# Mutating a minibinder against ribosomal RNA large subunit methyltransferase H

The target is bacterial ribosomal RNA large subunit methyltransferase H.

Target: MPWPCAEAAVRLTLLAVGKLRDPWVAAGCDEYLARLRGRFTIDIVEVKRDADMLARLPPRQLVWVLDERGQQPSSRELAGKLDRVRHSGGAGLTLCIGGPDGHSDALRARADYLLSLSRLTLPHRLARVLVLEQLYRATSILAGEPYHRD

Starting binder: GKMSIQEVFQKLLPLVSKSDVDDDDGREEATAALVELVNFVEKVAKGKIKERELTLRAKDDKGKLMTFELEIN

Modelled complex:
């Protein structure tokens, strides 16, 4: 592999069960995707069932799974984790977003990190828009680090 | 007048973003309003409740309390 590696843009795969059926949720996702366009290279992959996710994982990406039983980092802690992914020299990150029935045990066991977005139990319809908001917030922290130091 | 689901969602979602980036509690408060909206919509759609009106409260980015009155159908 060529070296030295400059800080590379993070490749992000959003691997999600199903399509967004609510136009108002879809519009919210589009708003955050527009804000993220210069911060990540984003691919969105939709599968019909959670059981299809393991076969669709991109090779050599870290795998984060959204799970209400996952860890609940602060926005700054999440920013730190994303910064480490950015500096790892790896192929980027897959975020797995389940359907109404959640994720399989096999997918959770494969995960490199189990992430919970909120202390609240989130309706499945909100998970996709809220993960995009969290990415926007975390990368805004990273972009502003020199002037946010107290 | 009463607002549609879309109108309320469009006003609530930015409140999640506009909280201070270090204010995880503010983000969670705004998120709670979205959760309340979506849970109400789902209960109505499933026939679990008869009510078609919901009043939501959320703070704007200056801390001012906003009230949203929603009607479905």
């Amino acid at each position: 592999m060529p070296w030295p590696c400059a800080e590379a843009a993070v490749r992000l795969t959003l691997l999600a069960v199903g399509k967004l059926r609510d136009p108002w949720v879809a519009a919210g996702c589009d708003e955050y995707l527009a804000r993220l366009r210069g911060r990540f290279t984003i691919d969105i992959v939709e599968v019909k069932r959670d059981a299809d996710m393991l076969a669709r994982l991109p090779p050599r990406q870290l795998v984060w799974v959204l799970d209400e039983r996952g860890q609940q980092p602060s926005s700054r802690e999440l920013a730190g984790k994303l910064d480490r992914v950015r500096h790892s020299g790896g192929a980027g990150l897959t975020l797995c977003i389940g359907g109404p029935d959640g994720h399989s045990d096999a997918l959770r066991a494969r995960a490199d990190y189990l992430l919970s977005l909120s202390r609240l139990t989130l309706p499945h319809r909100l998970a996709r828009v809220l993960v995009l908001e969290q990415l926007y917030r975390a990368t805004s922290i990273l972009a502003g680090e020199p002037y946010h130091r107290d | 007048g009463k607002m549609s689901i879309q109108e309320v969602f469009q006003k609530l979602l930015p409140l999640v973003s506009k909280s201070d980036v270090d204010d995880d509690d503010g983000r969670e408060e705004a998120t709670a309003a979205l959760v309340e909206l979506v849970n109400f919509v789902e209960k109505v759609a499933k026939g679990k409740i008869k009510e078609r009106e919901l009043t939501l409260r959320a703070k704007d980015d200056k801390g001012k309390l906003m009230t949203f009155e929603l009607e479905i159908n």

Every structure and outcome here is a computational prediction, not a measurement.

## S17W, R27S, V35E

Binder S17 hydrogen-bonds to target Y32, R27 to the target's L117 backbone, and V35 rests on target P123. Replacing them is predicted to weaken binding greatly. No reliable pose emerges, so the damage is hard to assign, though glutamate is probably a poor partner for nonpolar P123.

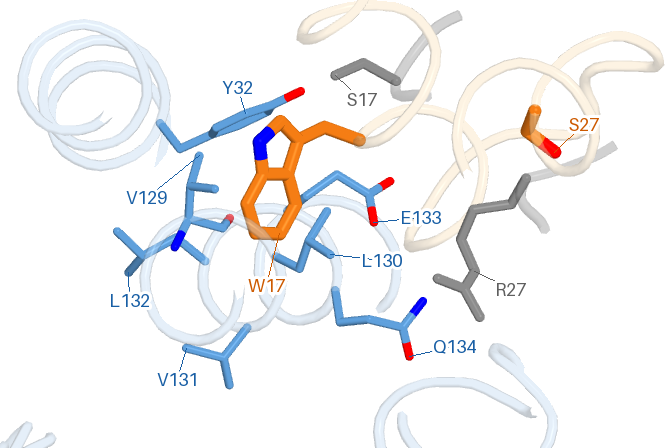
S17W and R27S on the earlier pose near target Y32 and Q134, with old side chains gray, new ones orange and target residues blue. The close-ups each come from a single predicted structure, whose polar contacts are dashed; the text goes by what most predictions agree on, which may be fewer bonds.

## V16Q, A32V, N39F

In the first helix, V16 lies against target E133 and its backbone bonds to target R137. A32 and N39, in the second, only graze the target. Predicted affinity is much lower. Q16 and F39 reach target L130 and P123, but the binder shifts and S17 loses its bond to target Y32. The larger side chains may not fit the original seating.

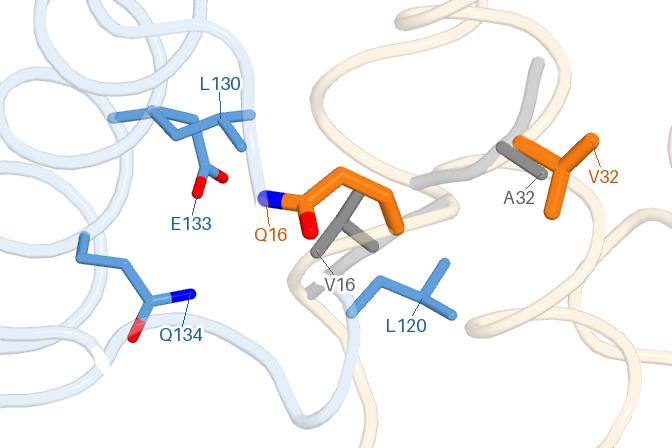
V16Q and A32V near target L120, L130 and E133, with the old binder overlaid on the new pose.

## D24S, V38K, N39Y

D24 hydrogen-bonds to target S75, V38 nestles among target W24, P123, R125 and L126, and N39 brushes that proline. This candidate has far lower predicted affinity and no dependable pose. One suspect is K38, a positive charge in a greasy patch beside an arginine.

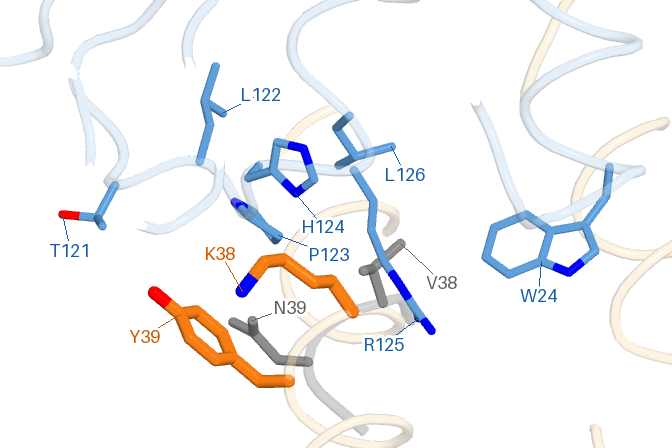
V38K and N39Y on the earlier pose near target W24, P123 and R125.

## A32S, V41A

Binder A32 and V41 only skim target L120 and R125, respectively. Predicted affinity is essentially unchanged, and the starting design is kept. S32 still grazes the target while A41 has no lasting contact, suggesting that neither old side chain contributes much.

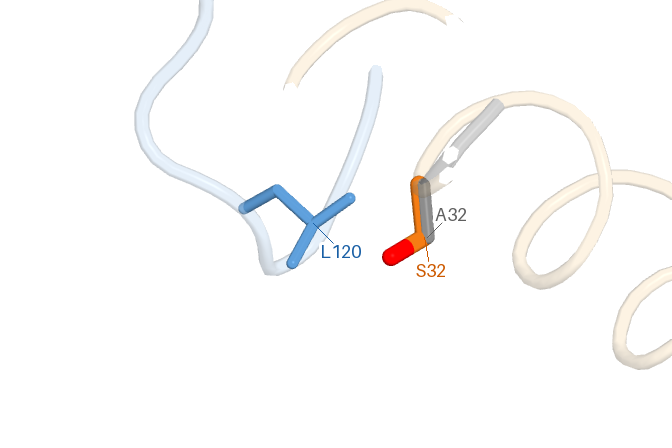
A32S beside target L120.

## L13A, S17T, V21N

L13 fits against target G28, Y32 and V129, S17 bonds to that tyrosine, and loop residue V21 covers target I141. The mutations are predicted to weaken binding sharply, leaving no trustworthy pose. Removing hydrophobic surface at both 13 and 21 is a plausible cause.

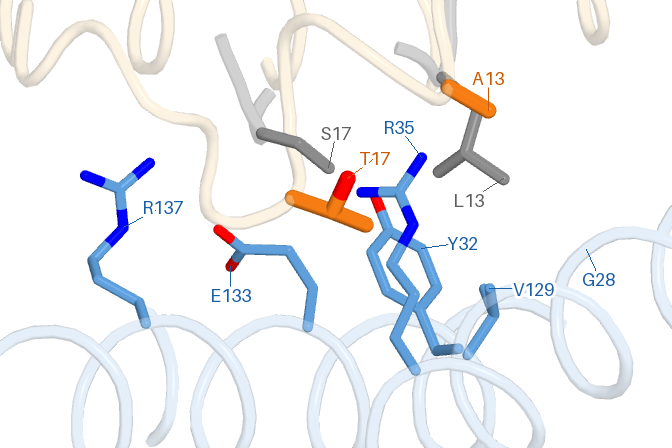
L13A and S17T on the earlier pose near target G28, Y32 and V129.

## F9Y, A32L

F9 sits against target W24, V25 and L126, while A32 is barely in reach of target L120. Predicted affinity is far lower, and the binder cannot be placed with confidence. The added hydroxyl may be unwelcome in a nonpolar site, or the leucine too bulky.

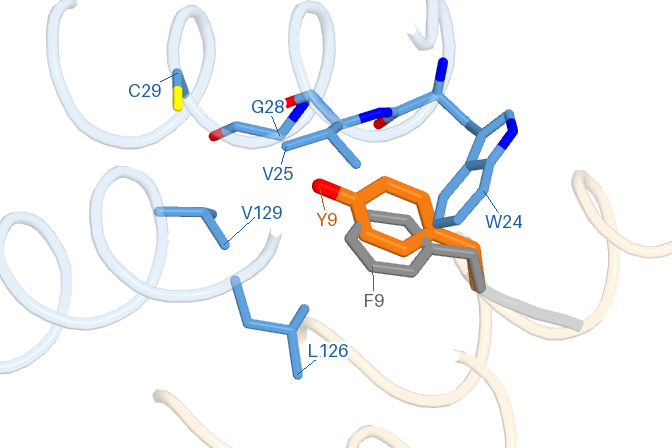
F9Y on the earlier pose near target W24, V25 and L126.

## D20E, L34F, V35F

The backbone of D20 bonds to target R137, L34 lightly touches target L126 and L130, and V35 meets target P123. Binding is predicted to weaken greatly, with no clear pose. Two adjacent phenylalanines may crowd the second helix off the target.

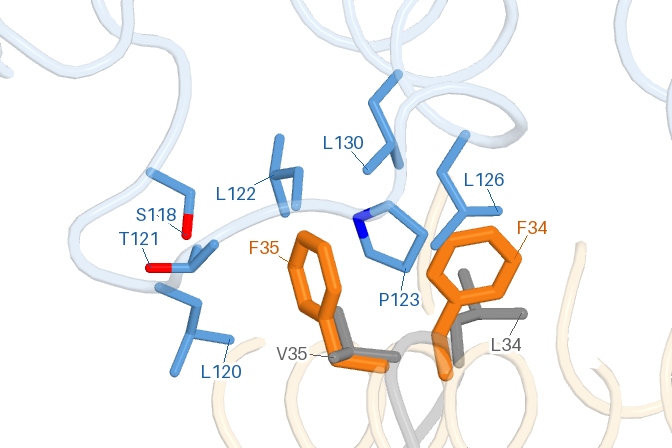
L34F and V35F on the earlier pose near target P123, L126 and L130.

## V16A, S17A, E51P

V16 and S17 contact target E133 and Y32, respectively, while loop residue E51 has no regular partner. The result is much lower predicted affinity. The binder slides, and A17 takes over V16's contacts with target E133 and R137. The original pair may help hold the first helix in register.

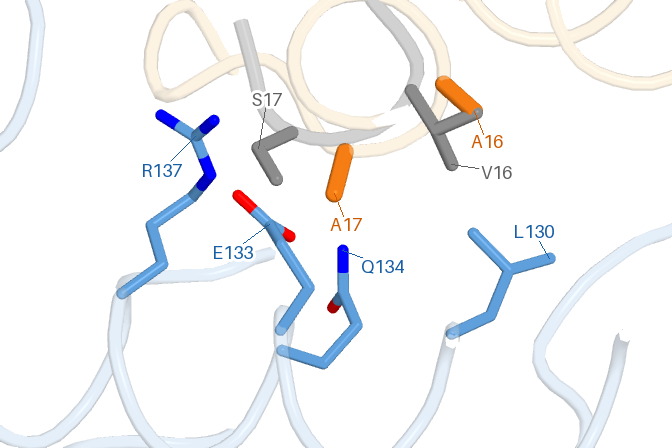
V16A and S17A near target L130, E133 and R137, with the old binder overlaid on the new pose.

## V16N, S19W, D24H

V16 leans on target E133, S19 hydrogen-bonds to target R137, and D24 engages target S74 and S75. Together the changes are predicted to weaken binding substantially. N16 hardly reaches the target, W19 and H24 find no stable partners, and S17 lets go of target Y32. Losing these polar anchors probably contributes.

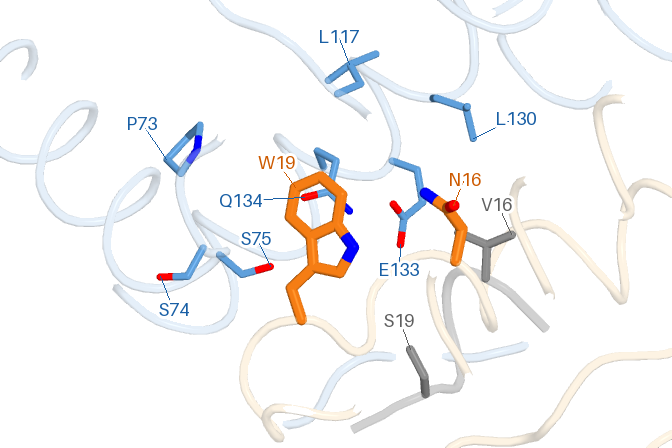
V16N and S19W with target L117, L130 and E133.

## L13W, D22I

L13 occupies the site at target G28, Y32 and V129, and D22 forms a salt bridge with target R76. Predicted affinity ends up far lower. W13 bonds to target Y32 and spreads onto L130 and E133, but its neighbours F9 and V16 lose packing, perhaps pushed away by the large ring. I22 cannot replace the salt bridge.

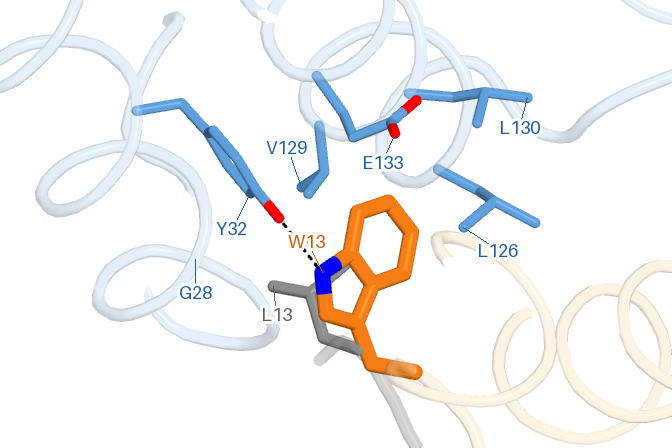
W13 replacing L13 beside target Y32, V129 and L130.

## G26K, L54K

Neither G26, in the second helix, nor L54, in a strand, touches the target consistently. The pair is predicted to weaken binding greatly. The lysines make no stable contacts either, yet Q6, F9 and L13 all lose packing. Local contacts don't explain this, although a disturbed binder fold could.

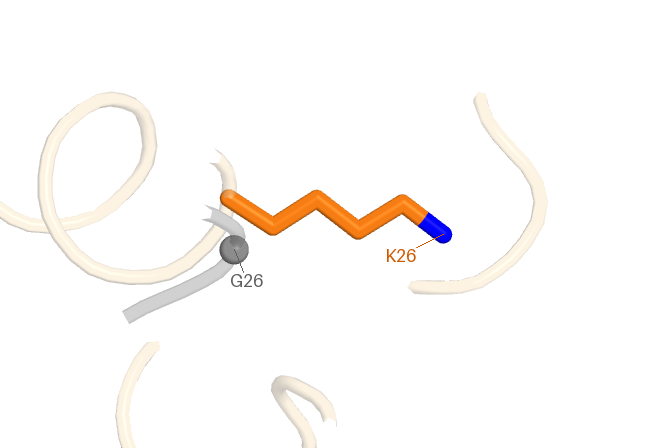
G26K, with no target residue close enough to draw.

## D22E, V41M

D22 pairs with target R76, and V41 sits at the fringe near target R125. Predicted affinity is much lower. E22 keeps the charge but loses the salt bridge. M41 reaches target W24, while I5, Q6 and F9 leave it as the binder shifts, so the new contact may come at the first helix's expense.

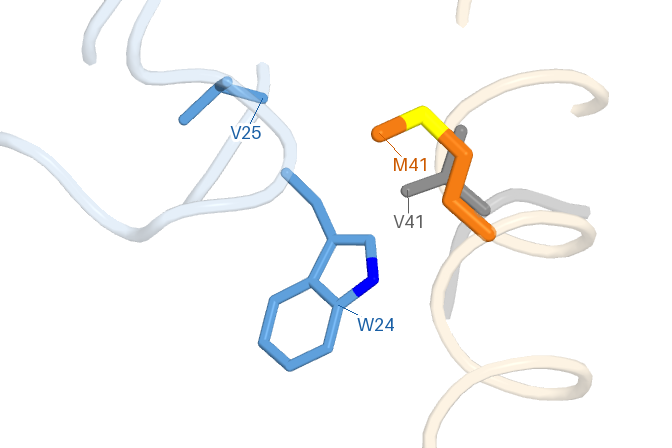
V41M near target W24 and V25, with the old binder overlaid on the new pose.

## F9R, D20E, V35P

F9 and V35 cover nonpolar target surface around W24 and P123, and D20's backbone bonds to target R137. This combination is predicted to weaken binding severely and yields no credible pose. A buried arginine and a proline inside a helix are both likely liabilities.

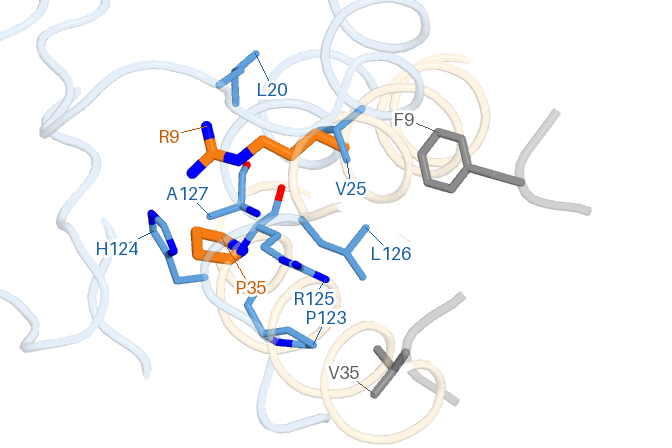
F9R and V35P on the earlier pose near target V25, P123 and L126.

## F9Y, D25S

F9 contacts target W24, V25 and L126, and binder D25 makes a salt bridge with target R119. Predicted affinity is far lower. Y9 retains only target V25, and S25 loses the bridge. Both F9Y candidates fare badly, which hints that the site dislikes a hydroxyl, though neither tests it alone.

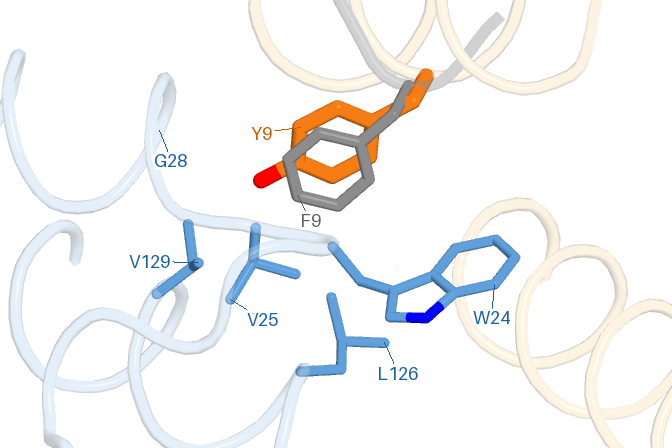
F9Y beside target W24, V25 and L126.

## V21P, E42D

V21 rests on target I141, while E42, in the second helix, has no steady partner. These mutations are predicted to strengthen binding, and both enter the best design so far. P21 keeps the packing and adds a backbone hydrogen bond to target R137, while D42 forms a salt bridge with target R125. Proline may stiffen the loop in a useful shape, but either change could account for the gain.

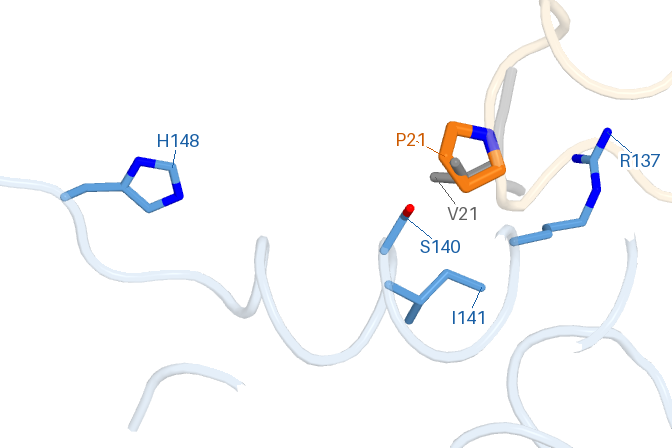
V21P near target R137 and I141.

## L13K, R27A, E28Y

L13 packs around target Y32, R27 contacts target L117, Q134 and R137, and E28 hydrogen-bonds to target S118 and the R119 backbone. Against the best design so far, predicted affinity is much lower. The pose moves, with K13 pairing with target E31, A27 losing contact and Y28 lying on target R119 and L120. The new contacts apparently cannot repay the lost hydrogen bonds and hydrophobic fit.

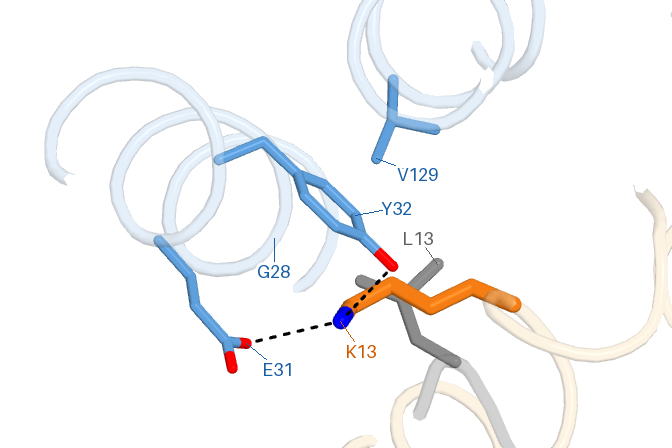
L13K near target E31, Y32 and V129.

## S19A, D24E, V38F

S19 hydrogen-bonds to target R137, D24 holds target S74 and S75, and V38 touches target W24, P123 and L126. Predicted affinity is higher, and all three mutations are kept. A19 bonds to target R137 through its backbone, as S17 now does, while D20 and P21 give up those bonds. E24 preserves the bond to the target's S75 backbone. F38 adds target V25 and R125 to its contacts, so fuller packing is a likely, though not isolated, contributor.

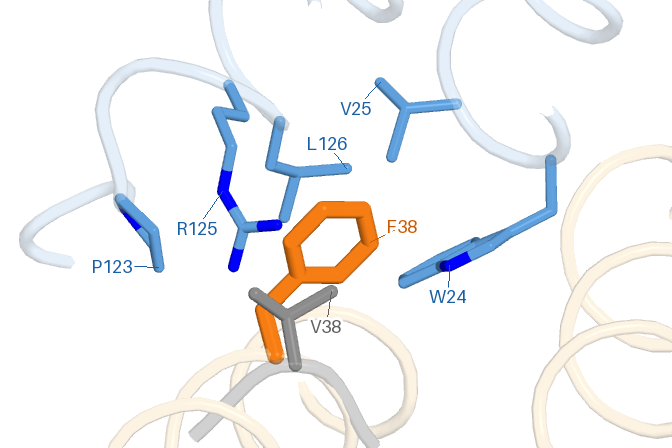
V38F among target W24, V25, P123, R125 and L126.

## What this target wants from a binder

The best design overall carries S19A, V21P, D24E, V38F and E42D. Its interface is confidently modelled, and its predicted affinity is higher than the starting binder's.

Final binder: GKMSIQEVFQKLLPLVSKADPDDEDGREEATAALVELFNFVDKVAKGKIKERELTLRAKDDKGKLMTFELEIN

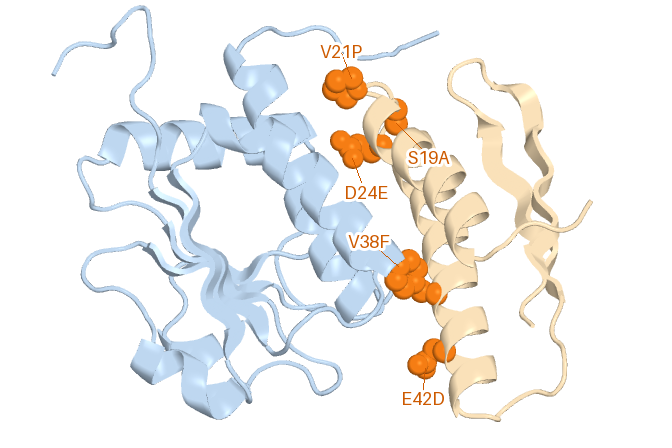
The final complex, with the target pale blue, the binder pale orange and side chains changed from the start as orange spheres.

The predictions favor a hydrophobic face over target W24, Y32, L120, P123, L126 and V129. On the binder, that means phenylalanine at 9 and 38, and aliphatic side chains at 5, 13, 34 and 35.

Around that face, they favor V16 against target E133, S17 bonded to target Y32, and backbone hydrogen bonds from the end of the first helix and the following loop to target R137. Proline suits loop position 21. Acidic residues suit 22, 24 and 28, facing target R76, S75 and S118, while R27 pairs with target E133. D42's salt bridge is not evident in the final model, so its role is less certain.

The predictions argue against charges in the hydrophobic face, extra bulk at 13, 32 or 35, and new contacts that unseat the first helix. Even D22E and mutations away from the interface appear in much weaker predicted binders. Since every candidate combines mutations, these preferences for individual positions remain inferences.